# Side-chain replacements in a minibinder against a bacterial putative homoserine dehydrogenase

One leucine stood out at the site on this putative homoserine dehydrogenase: it paired its backbone with a strand of the 73-residue minibinder while also lying against the binder's second helix. All structures and outcomes here were computed, so each verdict on binding is a prediction rather than a measurement.

Target sequence, possibly a single domain: MASAGLRREATGAATGWRGDVVATAKRALRAGEVLDGEGGYTVYGKLMPAAASLAGGYLPLGLAHKVRLKRDIADGRPVGWNDVEFDARSEAVQFRREMEAAFR

Starting binder: SSLMERLRRRLRRVAERHGMSPENFELVMELLADFFENNPPFAAQFIFEHYNLRFGEGPFELVIDPIPPSLLQ

Folding the sequences together gives this model.
């Protein structure tokens, strides 16, 4: 039997993280706008390899709600973590950022 | 799964219209399956039923564009 807790995580790593859906501007967006997430009028999802998302520093679609843009984003451009004000204490944000770090 | 089978059929038609190679289509399907594995099944079903799906400029870019509720019957 695998050792408790920490060694089961190796099986999770064996499944990997290969695909990501990132928030992408549905129209030209301006600094100060608050993103309204999937099903809204500001962003849509774009599927890409997880490695590409990590390299670009892109914001996952699932977290692209109730976050404020720090700068203008052109129509069709992915939104990055550095483009938004987000709550770094959010458990969802922390979990995702830890996953990103684990796969860099 | 039944969801992935339905998505494959729908996306194959879109991929054919887009001119995507069979190799790139299979990679997209692998990436999508991996995405669903890392997300709740409800969200995955939502992608199929309430989104416009089209391929983007990159060889692996699937655009997932929610249909606004006002456009759903």
């Amino acid at each position: 039997m695998a050792s408790a807790g920490l060694r089961r995580e190796a099986t999770g790593a064996a499944t990997g993280w290969r695909g990501d859906v990132v928030a992408t501007a549905k129209r030209a967006l301006r600094a100060g706008e608050v993103l309204d997430g999937e099903g809204g009028y500001t962003v849509y999802g774009k599927l890409m390899p997880a490695a590409a998302s990590l390299a670009g520093g892109y914001l996952p679609l699932g977290l692209a709600h109730k976050v404020r843009l720090k700068r203008d984003i052109a129509d069709g451009r992915p939104v990055g973590w550095n483009d938004v004000e987000f709550d770094a204490r959010s458990e969802a944000v922390q979990f995702r950022r830890e996953m990103e770090a684990a796969f860099r | 799964s039944s969801l992935m089978e339905r998505l494959r059929r729908r996306l194959r038609r879109v991929a054919e219209r887009h001119g995507m190679s069979p190799e790139n289509f299979e990679l997209v399907m692998e990436l999508l399956a991996d995405f669903f594995e890392n997300n709740p099944p409800f969200a995955a079903q939502f992608i199929f039923e309430h989104y416009n799906l089209r391929f983007g400029e990159g060889p692996f870019e699937l655009v997932i564009d929610p249909i606004p509720p006002s456009l759903l019957q």

That leucine, target L47, met binder L31, L32 and L62. Binder L62 and I64, on the second strand, formed backbone hydrogen bonds with target L47 and G45, while the second helix ran along target W17 to V21. Each trial was compared with the parent, the best design up to that point.

## 1. L31V

L31V was computed to be unfavorable and was dropped. In the parent, this second-helix leucine nestled among target R18, G19, L47 and P49, whereas the variant could not be placed reliably. Valine is shorter and less suited to a helix, and either property may have cost it that fit.

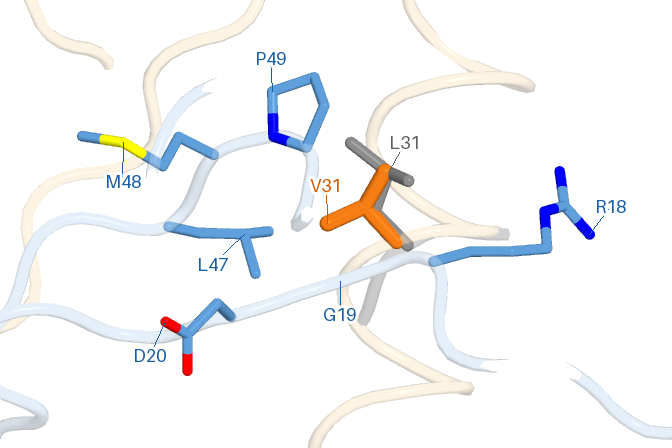
L31V overlaid on the parent's pose beside target R18, G19, L47 and P49, with the old side chain gray, the new one orange and target residues blue. Throughout, dashed lines are the polar contacts of just the one model drawn; only those that persist from model to model count as bonds in the text.

## 2. L32F+F35D

The double replacement L32F+F35D was also computed to be unfavorable. On the second helix, L32 had rested against target L47, and F35 against target D20 and V21. No dependable pose emerged for the variant. A carboxylate near D20 could be repelled, and a ring could crowd L47, but the two effects were not separated.

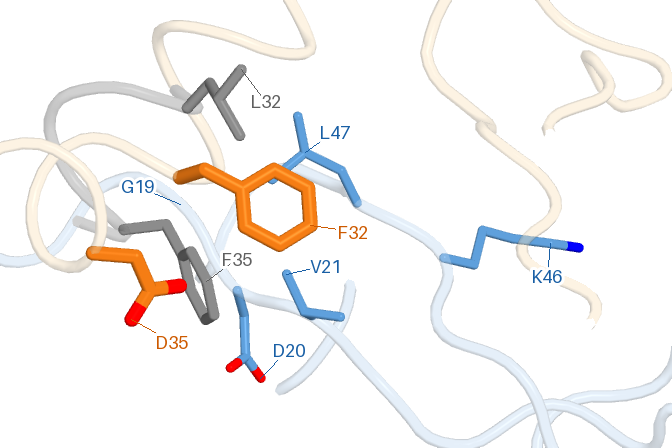
L32F+F35D overlaid on the parent's pose, with target D20, V21 and L47.

## 3. N38R

N38R was computed to be favorable and entered the parent. The asparagine, on the second helix, had only grazed target G16 and W17. Arginine hydrogen-bonded to the G16 backbone and lay against W17, suggesting that its length bridged a gap that asparagine could not.

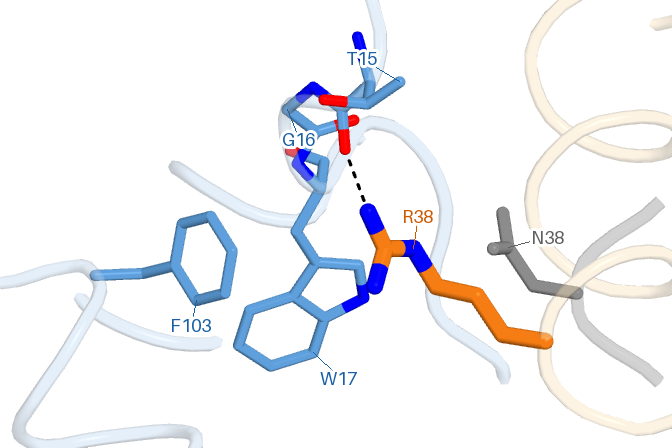
N38R with target T15, G16, W17 and F103.

## 4. F35Y

For F35Y, the computed outcome was unfavorable, so phenylalanine stayed. Tyrosine preserved the contacts with target D20 and V21 but lost the one with G19. Its added hydroxyl may have shifted the ring along this target strand.

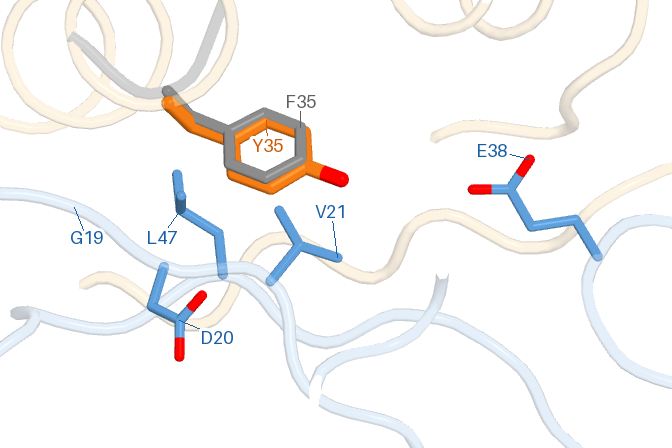
F35Y with target G19, D20, V21, E38 and L47.

## 5. F35L

F35L was computed to be strongly unfavorable. Phenylalanine had covered target G19, D20 and V21, and with leucine the binder's placement became uncertain. Hydrophobicity alone was apparently insufficient, perhaps because a flat ring covers this stretch better than a branched chain.

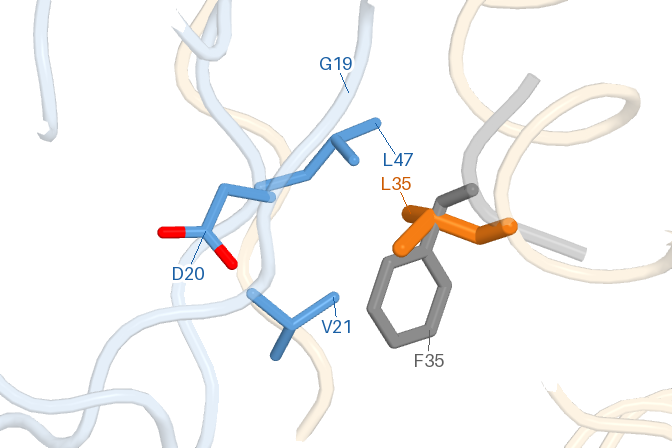
F35L with target G19, D20, V21 and L47.

## 6. F60P

F60P gave a favorable computed result and was carried forward. In the loop before the binder's second strand, both phenylalanine and proline leaned on target P49, so the contacts did not explain the gain. The loop may have benefited from a less bulky residue.

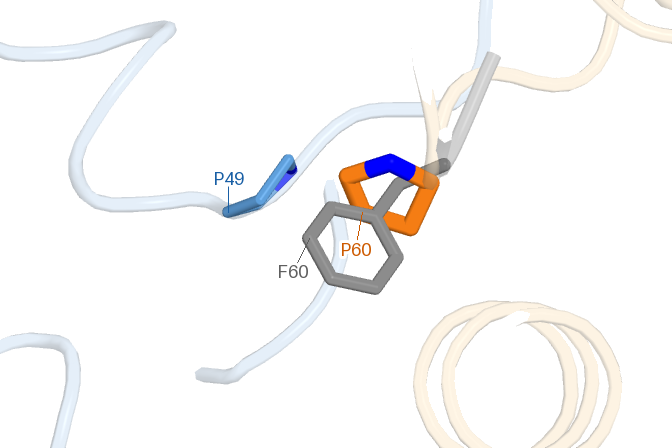
F60P beside target P49.

## 7. L62E

L62E was computed to be highly unfavorable. The leucine had both paired its backbone with target L47 and packed against it, and the variant had no trustworthy pose. Glutamate could in principle make the same backbone bond, so the likelier problem was a charge placed against a nonpolar neighbor.

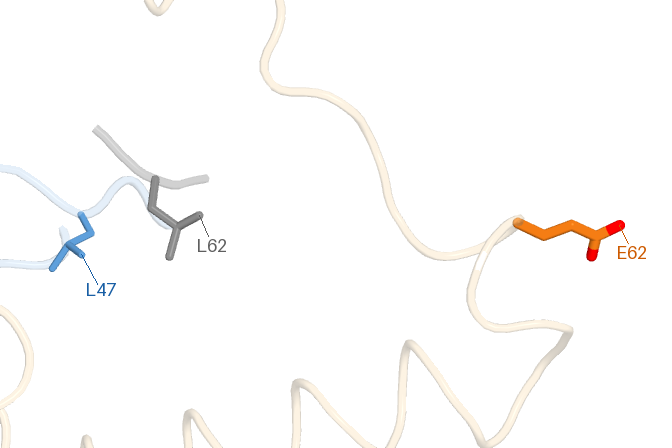
L62E overlaid on the parent's pose, beside target L47.

## 8. V63S

The computed effect of V63S was strongly unfavorable as well. Valine, on the second strand, had rested on target Y44, while the serine variant could not be positioned with confidence. Serine offers an aromatic ring little nonpolar surface and favors strands less, and both probably mattered.

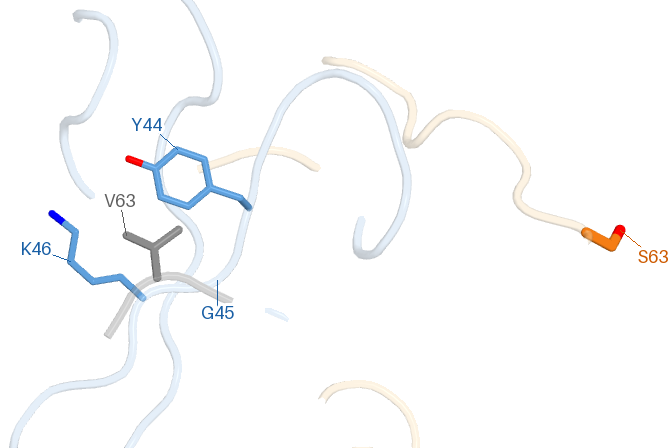
V63S overlaid on the parent's pose, with target Y44, G45 and K46.

## 9. P60G

P60G was computed to be strongly favorable, and glycine superseded proline in the parent. Proline had pressed on target P49, whereas glycine only brushed L47, M48 and P49. Nearby, however, binder E61 gained contact with target M48, and binder V63 with target K46. Glycine's small size and backbone freedom plausibly let the adjoining strand settle against the target.

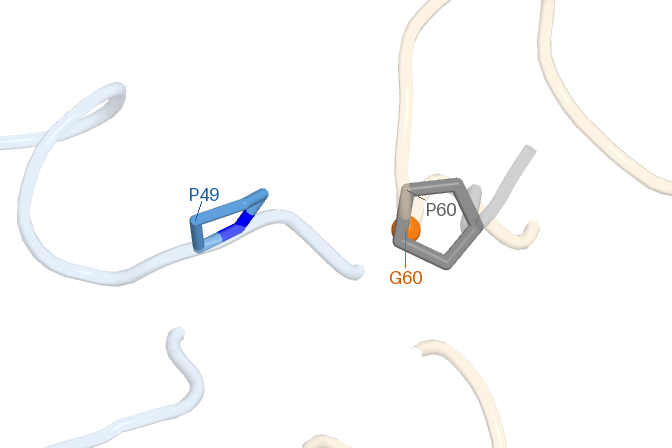
P60G beside target P49.

## 10. V63I

V63I was computed to be neutral, and valine was retained. Both residues contacted target Y44 and K46. Isoleucine shares valine's nonpolar, β-branched character, and its extra carbon brought no evident benefit.

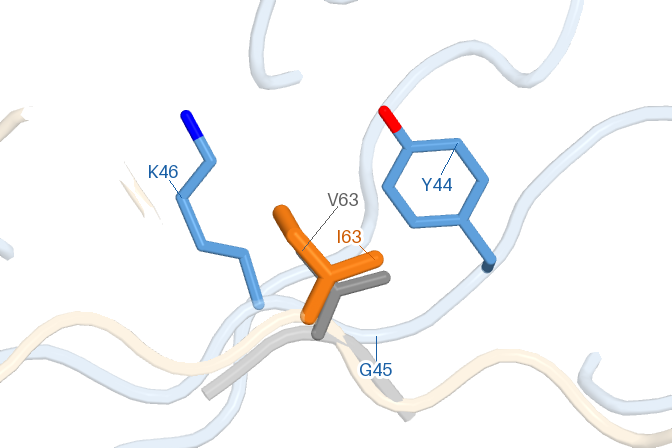
V63I with target Y44, G45 and K46.

## 11. D34L+F42H

Together, D34L+F42H were computed to be strongly unfavorable. On the second helix, D34 had hydrogen-bonded to the backbone of target R18 and G19; leucine still touched R18 but could not supply those bonds. On the third helix, F42 had skimmed target E38 and L61, while histidine made no lasting contact. Binder L31 also lost target G19, and binder F35 lost G19 and D20. This suggested that aspartate held the helix against the target, although neither replacement was tested alone.

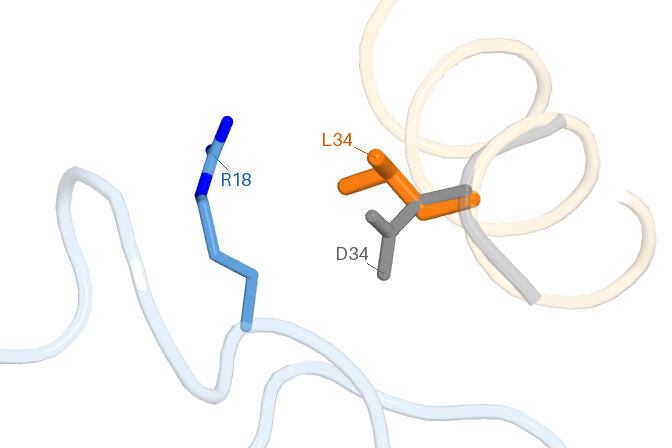
D34L beside target R18, with the parent binder overlaid on the variant's pose.

## 12. F35Y

Repeated in a parent that now carried G60, F35Y was computed to be neutral and was not adopted. Tyrosine again contacted target D20 and V21 but not G19, so these contacts did not explain why it fared differently from trial 4. The hydroxyl was at best tolerated.

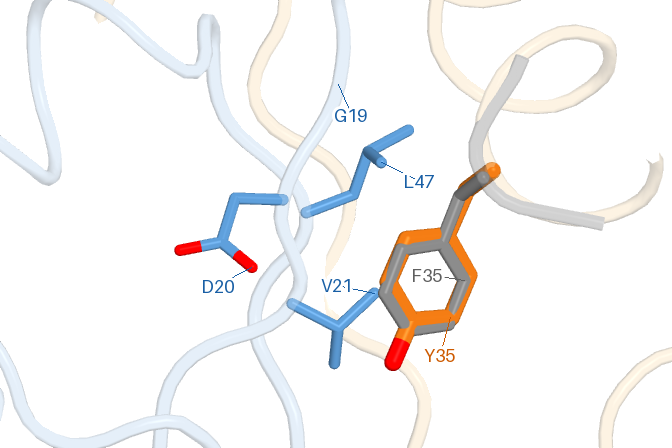
F35Y with target G19, D20, V21 and L47.

## 13. H18Q+F48P

H18Q+F48P was computed to be favorable, and both replacements joined the parent. Neither binder position 18, in the first helix, nor 48, in a loop, touched the target consistently before or after. Elsewhere, binder L31 lost contact with target M48, and binder Q45 lost a hydrogen bond to target E38. The contacts thus left the gain unexplained. An effect on the binder's own fold was possible, but could not be assigned to either replacement.

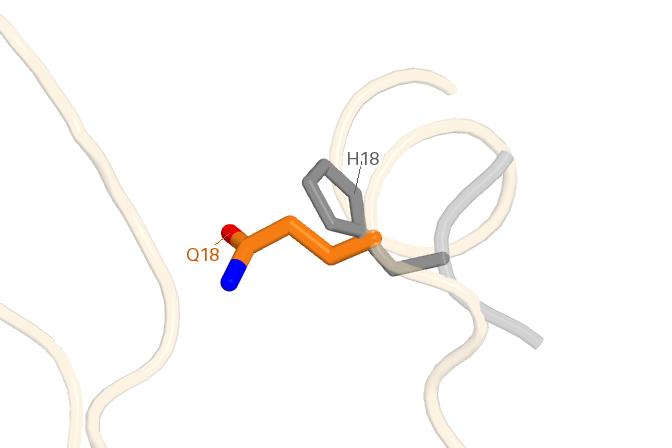
H18Q, with no target residue near enough to be drawn.

## 14. G60Y

An unfavorable result was computed for G60Y. Tyrosine packed against target P49, which glycine had scarcely reached; binder R38 also gained target F103, and binder F42 gained target L61 and G62. However, binder E61 lost its salt bridge to target K46, and binder P66 lost target G39. A bulky loop residue seemed to disturb both ends of the strand, outweighing the added contacts.

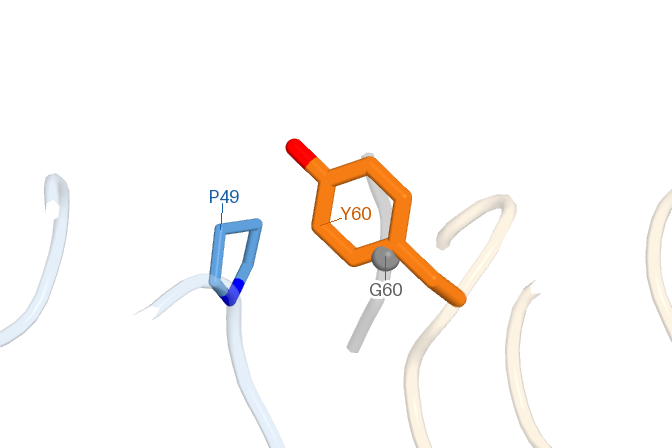
G60Y beside target P49.

## 15. V28I

V28I made essentially no computed difference, and the parent stood. At this second-helix position, valine and isoleucine alike made only glancing contact with target L47, probably too peripheral for one carbon to matter.

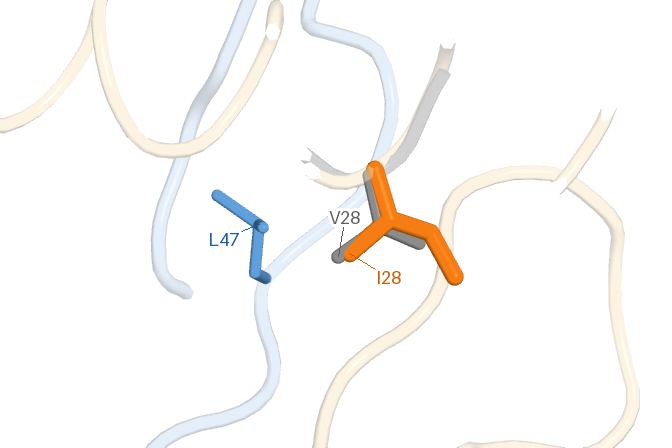
V28I beside target L47.

## 16. D65M

D65M was computed to be neutral and was set aside. Aspartate, on the second strand, lay against target Y44, and methionine kept that contact while adding target K26. The extra packing may have been offset by the loss of a negative charge near that lysine.

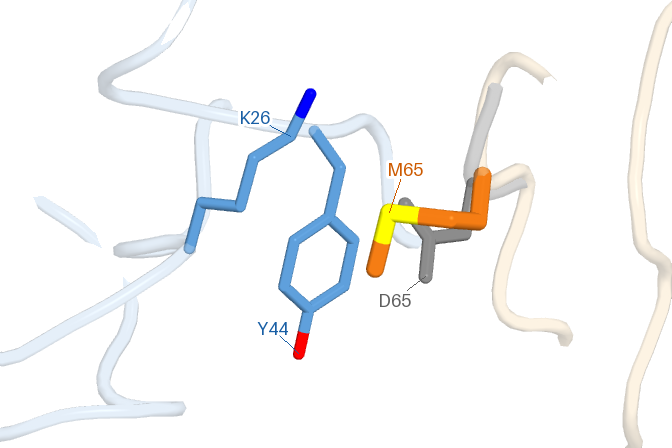
D65M with target K26 and Y44.

## 17. V63I

In the parent carrying Q18 and P48, V63I was again computed to be neutral, and valine remained. Both side chains now contacted only target Y44, which appeared to accept either β-branched hydrophobic residue.

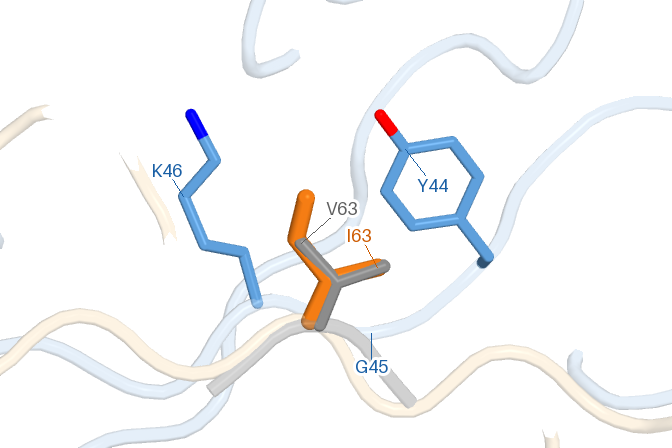
V63I with target Y44, G45 and K46.

## The final design and the target's preferences

The best design came from trial 13 and differed from the start by H18Q+N38R+F48P+F60G. It was computed to be far more favorable than the starting binder, and its interface was predicted with confidence.

Final binder: SSLMERLRRRLRRVAERQGMSPENFELVMELLADFFERNPPFAAQFIPEHYNLRFGEGPGELVIDPIPPSLLQ

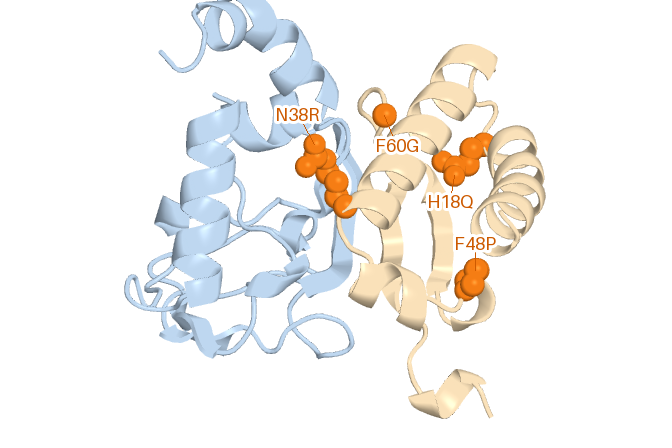
The final complex, with the target pale blue, the binder pale orange and side chains that differ from the start as orange spheres.

The predictions favored a binder that paired a strand with target G45 and L47 while laying a helix along target G16 to V21. On the strand, they favored leucine at binder position 62 against target L47, and valine or isoleucine at 63 against target Y44; position 65 accepted aspartate or methionine. In the preceding loop, glycine served best at 60, next to the salt bridge from binder E61 to target K46.

On the helix, they favored leucine at 31, an aromatic ring at 35, preferably phenylalanine, and arginine at 38 to reach target G16 and W17. Keeping binder L32 and the backbone-bonding D34 was supported only by paired replacements, as was adopting Q18 and P48. The choices to avoid, by these predictions, were a shorter branched residue at 31, an aliphatic one at 35, a bulky ring at 60, a negative charge at 62 and a small polar side chain at 63.